Editing a nanobody against an Actinomycetes antitoxin

An arginine stands at the start of a short loop in the target, an antitoxin from Actinomycetes, placing a long, positively charged side chain next to a glutamate and a proline. The binder is a nanobody, and each trial edits the working design, the best version so far. All structures and changes in binding are computed predictions, not laboratory measurements.

Target sequence: MTTESTYSIVEARARLGAIAREVSATREPVAITDHGQTIAILVSPADALELQEMRAQAAYRSRQARGESAGVPHDEAYRRVFGGDEA

Starting nanobody: QVQLQESGGGLVQAGGSLRLSCAASGTTYRIYRMGWYRQAPGKEREFVATILSDGVTKYADSVKGRFTISRDNAKNTVYLQMNSLKPEDTAVYYCAVKLTPVDLGWYWGQGTQVTVSS

Backbone model:
Amino acid sequence: MTTESTYSIVEARARLGAIAREVSATREPVAITDHGQTIAILVSPADALELQEMRAQAAYRSRQARGESAGVPHDEAYRRVFGGDEA
Amino acid sequence: QVQLQESGGGLVQAGGSLRLSCAASGTTYRIYRMGWYRQAPGKEREFVATILSDGVTKYADSVKGRFTISRDNAKNTVYLQMNSLKPEDTAVYYCAVKLTPVDLGWYWGQGTQVTVSS
Repeated sequence: MTTESTYSIVEARARLGAIAREVSATREPVAITDHGQTIAILVSPADALELQEMRAQAAYRSRQARGESAGVPHDEAYRRVFGGDEA
Repeated sequence: QVQLQESGGGLVQAGGSLRLSCAASGTTYRIYRMGWYRQAPGKEREFVATILSDGVTKYADSVKGRFTISRDNAKNTVYLQMNSLKPEDTAVYYCAVKLTPVDLGWYWGQGTQVTVSS
């Protein structure tokens, strides 16, 4: 049921539309490999947004650890209409 | 470096209920995907349920309607409420997590035994 799906770049080229739709529907990432090395990872739009939010949160916490201002970035505050802090 | 600790397993009569918990430590980030797998003796490990950081859930057909997965993001803890338990549910239940949407592998807990007697 739950699997990590991996396709060579040749396989992915042949099946890209189907792979993209499955990634969107299942929220399961798909790795694309070339000669056994992962060269790309496909994720759904919702998961791409989650990753962006995780990156923004990491940058904020890194500034706090260095003793910089504790304030939440201005644009991040506007995006969170009803937000409690995550994590 | 994430560490997972399952709890809540035990012996229960058929038709009974158990609630499993799994606490993740070693990270302060909200964990992207949390879930449960189980393995009965002589069988392959099988998917039970997952829950994403935004609350989206997925269940194996064999447990739909009986099991409910939930999570507490502040504590990085995932729960599995198991109702109407059957002897077929007897297994070691493993907590599993993916830290980010691009992780391709799981971090696994040590497992907790669930035994459902007739």

Numbering is sequential along each chain and follows no antibody scheme. Every edit is in the nanobody's binding loops, CDR1, CDR2 and CDR3. The starting design has no reliable placement on the target, so its contacts are unknown.

What happens in trial 1, when S53->K in CDR2 and V102->R in CDR3 replace two small side chains with long, positive ones?

Prediction: The variant is expected to be a weaker binder and is dropped. Its placement is too uncertain for contacts to explain why.

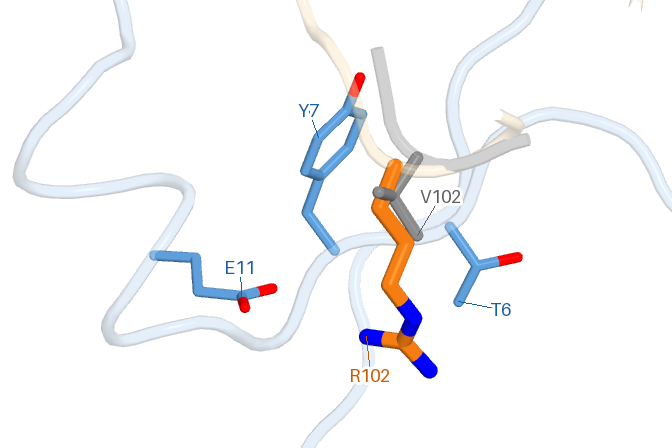
V102->R near target T6, Y7 and E11, with the old binder laid onto the new pose, the old side chain gray, the new one orange and target residues blue. The close-ups each come from a single predicted structure, whose polar contacts are dashed; the discussion ignores those that don't recur across predictions.

How does CDR3 respond in trial 2 to L104->Y and G105->R, which add an aromatic ring and a charge?

Prediction: Predicted binding is reduced, and neither edit is kept. No trustworthy interface emerges to show the cause.

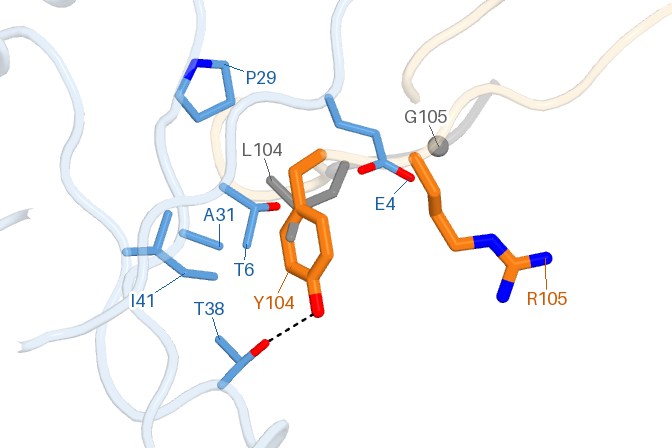
L104->Y and G105->R with target P29, A31 and I41.

What if trial 3 pairs L104->Y with V102->P, which restricts the CDR3 backbone?

Prediction: This pair is predicted to impair binding, so the starting design stays. The nanobody's position remains unresolved.

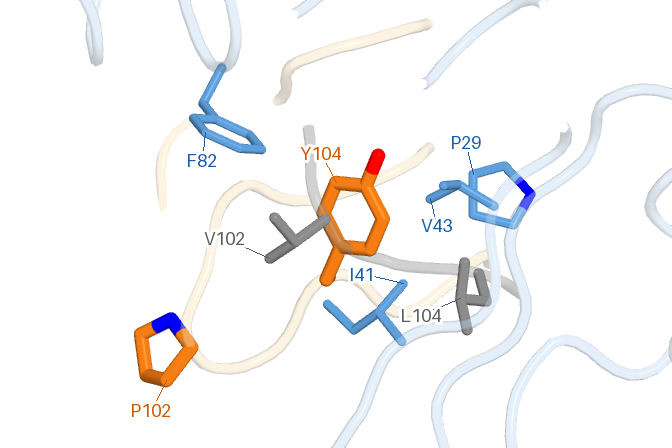
L104->Y and V102->P near target P29, I41 and V43, with the old binder overlaid.

What comes of trial 4, where Y29->F removes a hydroxyl in CDR1 and G105->Y adds a ring in CDR3?

Prediction: Predicted binding is about the same. Binder F29 rests against target Q57, A58 and R61, while Y105 finds no lasting partner. These contacts bring no clear gain, and the edits are set aside.

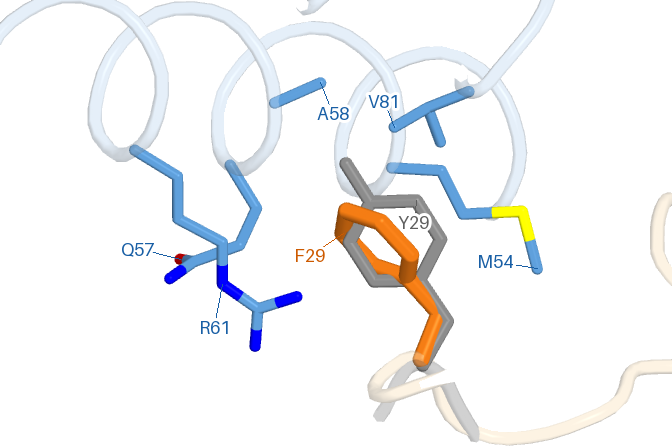
Y29->F near target Q57, A58 and R61, with the old binder overlaid.

Does it matter if trial 5 exchanges two hydrophobic CDR2 residues for charged ones, with L52->R and V56->D?

Prediction: Little change in binding is expected, and no contacts can be assigned. The working design keeps its leucine and valine.

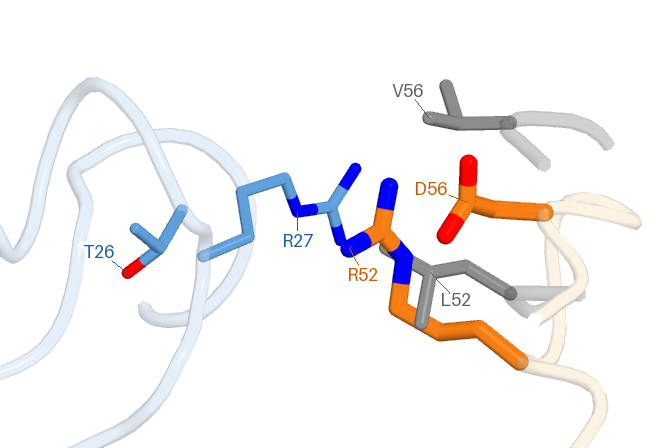
L52->R and V56->D with target T26 and R27.

What follows in trial 6 when P101->M frees the CDR3 backbone from a proline, alongside L104->Y?

Prediction: A weaker binder is expected, with no dependable pose, and the pair is dropped. Tyrosine at 104 has now fared poorly with three different companions, which casts suspicion on it without isolating it.

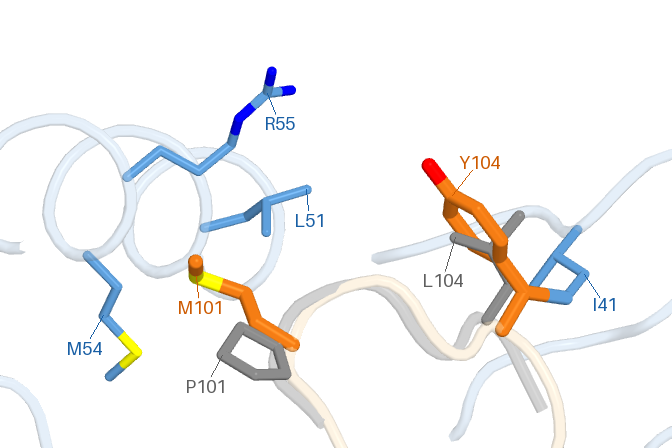
P101->M and L104->Y near target I41, L51 and M54, with the old binder overlaid.

How does trial 7 fare, removing a CDR1 charge with R30->N and enlarging a CDR3 side chain with L99->F?

Prediction: Predicted binding is essentially unchanged. The interface is still undefined, and neither edit goes forward.

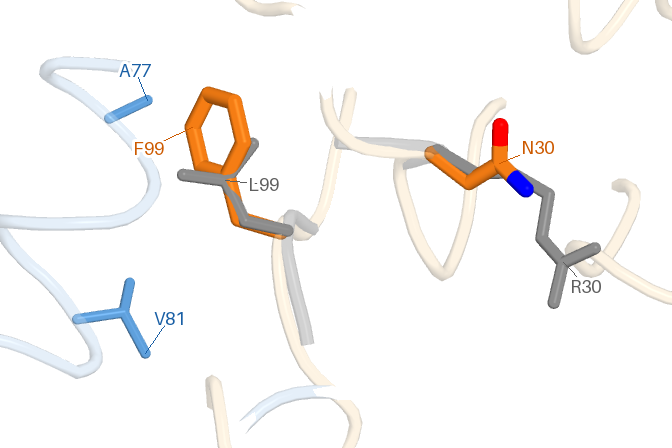
R30->N and L99->F near target A77 and V81, with the old binder overlaid.

What about trial 8, where R33->K keeps a positive charge in CDR1 and L52->Y puts a ring in CDR2?

Prediction: The variant is expected to bind much as before and is not adopted. Where it sits remains unclear.

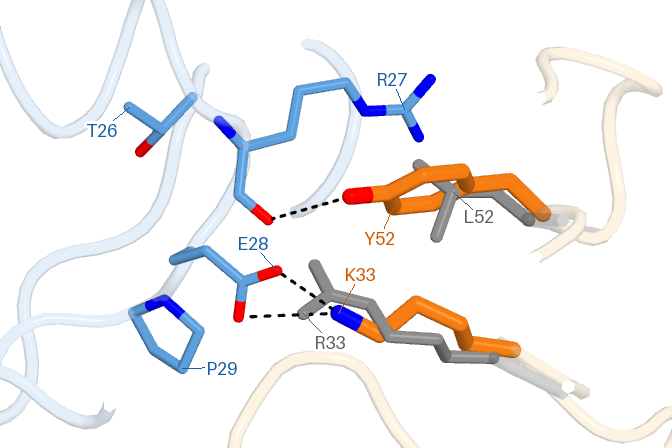
R33->K and L52->Y with target T26, R27, E28 and P29.

And if trial 9 combines R33->K with G105->Y, replacing the flexible glycine?

Prediction: Again predicted binding holds about level, without a settled pose. Each edit has now appeared in two neutral pairs, and neither is kept.

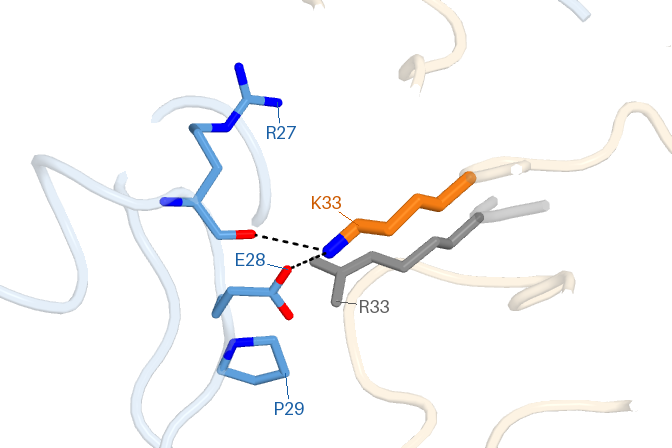
R33->K with target R27, E28 and P29.

What does trial 10 do by placing a bulky ring and a polar amide side by side in CDR3, through T100->W and P101->N?

Prediction: The edits are predicted to impair binding and are discarded. The modelled complex is too doubtful to supply a reason.

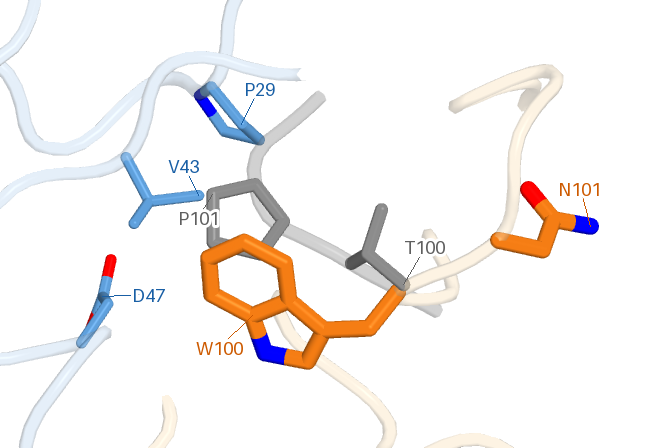
P101->N and T100->W near target P29, V43 and D47, with the old binder overlaid.

What happens in trial 11, when L104->F and G105->N replace two CDR3 residues whose partners are still unknown?

Prediction: Predicted binding is improved, and both edits enter the working design. The nanobody now has a defined pose, with F104 lying against target P29, V30, A31 and I41. A flat, nonpolar ring plausibly suits this hydrophobic patch, covering more than leucine without having to bury tyrosine's hydroxyl. Binder N105 has no consistent target contact but may shape the loop, so the credit belongs to the pair.

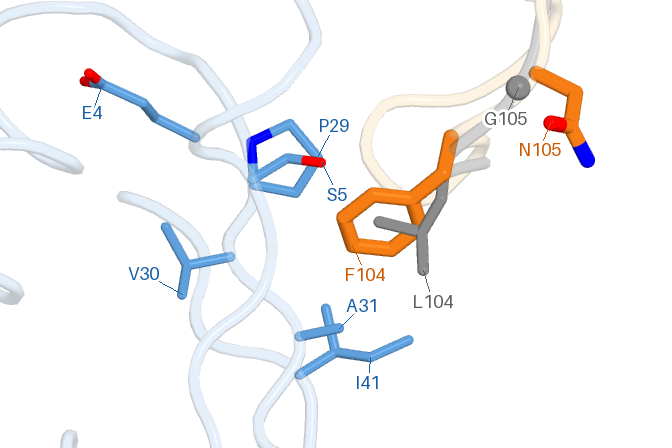
L104->F and G105->N with target P29, V30, A31 and I41.

Binder Y32 in CDR1 hydrogen-bonds to target D47 and the backbone of R27, and leans on D47 and E50. What if trial 12 shrinks it with Y32->V, while F104->W enlarges the ring on the hydrophobic patch?

Prediction: The variant is expected to be a much weaker binder and is dropped. It loses the defined pose. Valine cannot make tyrosine's side-chain hydrogen bonds, and tryptophan may be too large for the patch, so either could be responsible.

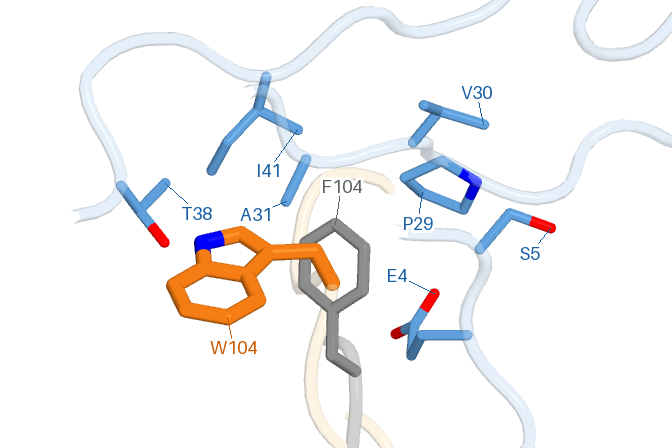
F104->W with target S5, P29, V30, A31 and I41.

Binder S53 hydrogen-bonds to target E50, and binder F104 covers the patch around target P29. How does trial 13 fare with S53->N and F104->L?

Prediction: Predicted binding is reduced, so the working design stands. The placement becomes uncertain. Leucine may fill the patch less well, and asparagine may not reproduce serine's bonding geometry.

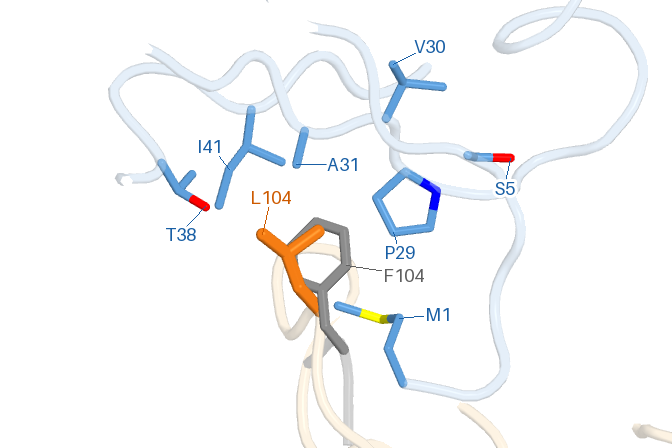
F104->L with target P29, V30, A31 and I41.

Binder Y29 touches target A58 and R61, while binder D54 in CDR2 forms a salt bridge with target R27, the loop arginine. What comes of Y29->Q and D54->Y in trial 14?

Prediction: Together they are predicted to impair binding and are not kept. No reliable contacts remain. Removing the negative charge opposite target R27 is a plausible cause, although the glutamine may contribute.

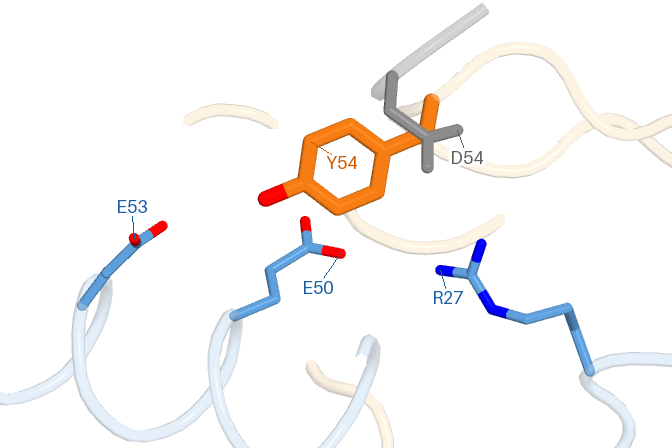
D54->Y with target R27, E50 and E53.

Binder Y29 lies against target A58 and R61, and binder Y32 reaches target R27, D47 and E50. What if trial 15 makes both smaller, with Y29->N and Y32->H?

Prediction: This is expected to be a much stronger binder, and it becomes the working design. Binder N29 hydrogen-bonds to target R61, and binder H32 both touches and hydrogen-bonds to target E50. The gain comes despite losing the old Y32 hydrogen bonds, binder R30's salt bridge to target E50 and binder P101's contact with target M54. Compact polar groups may fit this charged helical face better than two tyrosines, though the edits' separate effects are unknown.

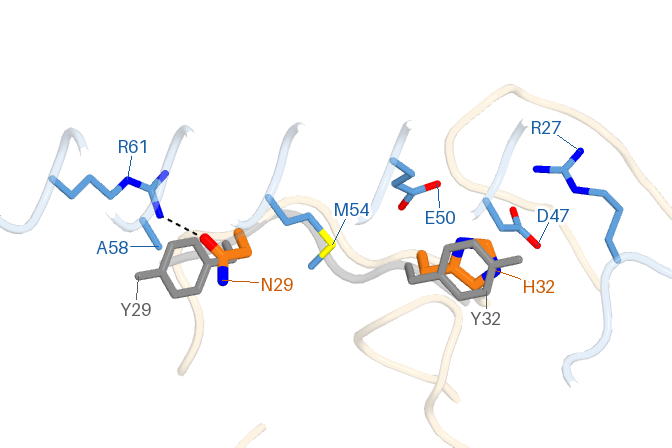
Y32->H and Y29->N with target R27, D47, E50 and R61.

Binder H32 engages target E50, and binder F104 now meets target S5 as well as the hydrophobic patch. What happens when trial 16 restores the starting residues with H32->Y and F104->L?

Prediction: Predicted binding is greatly reduced, and both reversions are discarded. Binder Y32 regains its hydrogen bonds to target D47 and the R27 backbone, and binder R30 again pairs with target E50. Binder L104, however, reaches only target P29 and A31. The recovered polar contacts apparently cannot offset poorer coverage of the patch, the loss of histidine, or both.

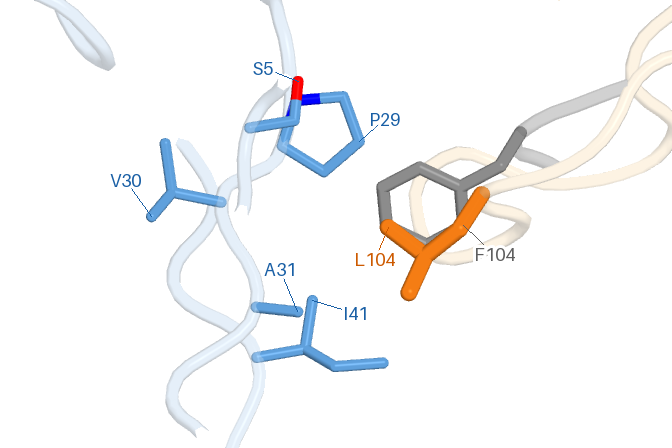
F104->L with target S5, P29, V30, A31 and I41.

Binder R33 forms a salt bridge with target E28 and a hydrogen bond to the R27 backbone, while binder P101 nestles against target D47, E50 and L51. What do R33->M and P101->K do in trial 17?

Prediction: They are predicted to impair binding severely and are dropped. The pose is no longer dependable. Methionine cannot replace arginine's charge or donate its hydrogen bonds, and lysine, despite the nearby acids, may cost the loop a shape that proline supports.

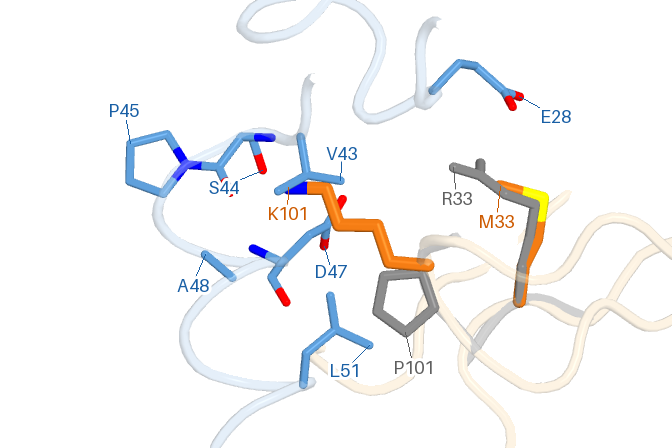
P101->K and R33->M near target E28, D47 and L51, with the variant laid onto the earlier pose.

Binder L52 lies along target R27, and binder S53 hydrogen-bonds to target E50. How does trial 18 turn out with L52->D and S53->H?

Prediction: A weaker binder is expected, so the working design stays. Binder D52 forms a salt bridge with target R27, and binder H53 presses against target E50 while keeping a hydrogen bond. Binder V56 also meets target R27, and binder K58 hydrogen-bonds to the backbone of target T26. These added contacts do not explain the decline, though crowding a second acid near binder D54 could carry a cost.

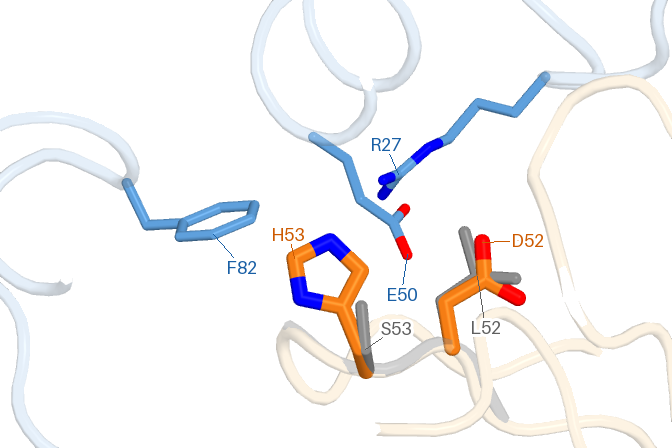
S53->H and L52->D near target R27 and E50, with the old binder overlaid.

The best design overall comes from trial 15 and carries Y29->N, Y32->H, L104->F and G105->N. It is expected to be a much stronger binder than the start, with moderate confidence in its modelled interface.

Final nanobody: QVQLQESGGGLVQAGGSLRLSCAASGTTNRIHRMGWYRQAPGKEREFVATILSDGVTKYADSVKGRFTISRDNAKNTVYLQMNSLKPEDTAVYYCAVKLTPVDFNWYWGQGTQVTVSS

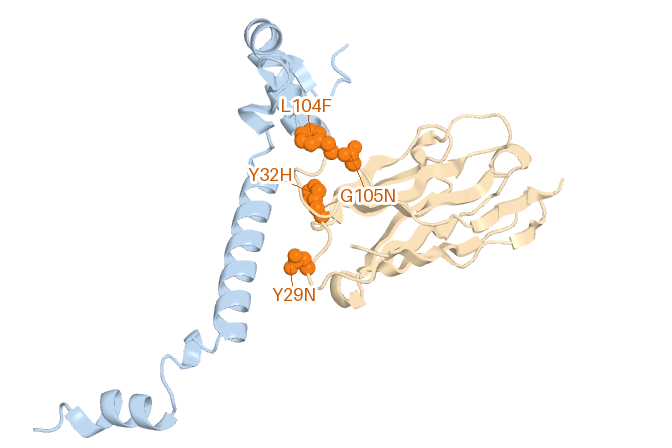
The final complex, with the target pale blue, the binder pale orange and side chains that differ from the start as orange spheres.

What does this target want from a binder? The predictions favor nonpolar contact from CDR3: phenylalanine at 104 on target P29, V30, A31 and I41, valine at 102 against target I41 and L51, and proline at 101 against target D47, E50 and L51. Binder T100 adds contact with target M54.

Around these, they favor compact polar side chains and matched charges. Binder T28 and N29 hydrogen-bond to target R61, and binder H32 and S53 to target E50. Binder R33 and K98 pair with target E28, and binder R30 with target E53. Target R27 is met by a leucine at binder position 52 and an acid at 54.

Because edits came in pairs, the cautions are tentative. The predictions disfavor designs with leucine, tyrosine or tryptophan at 104, larger residues at 53, a replacement for proline at 101, an extra acid at 52, or no charge at 33 or 54.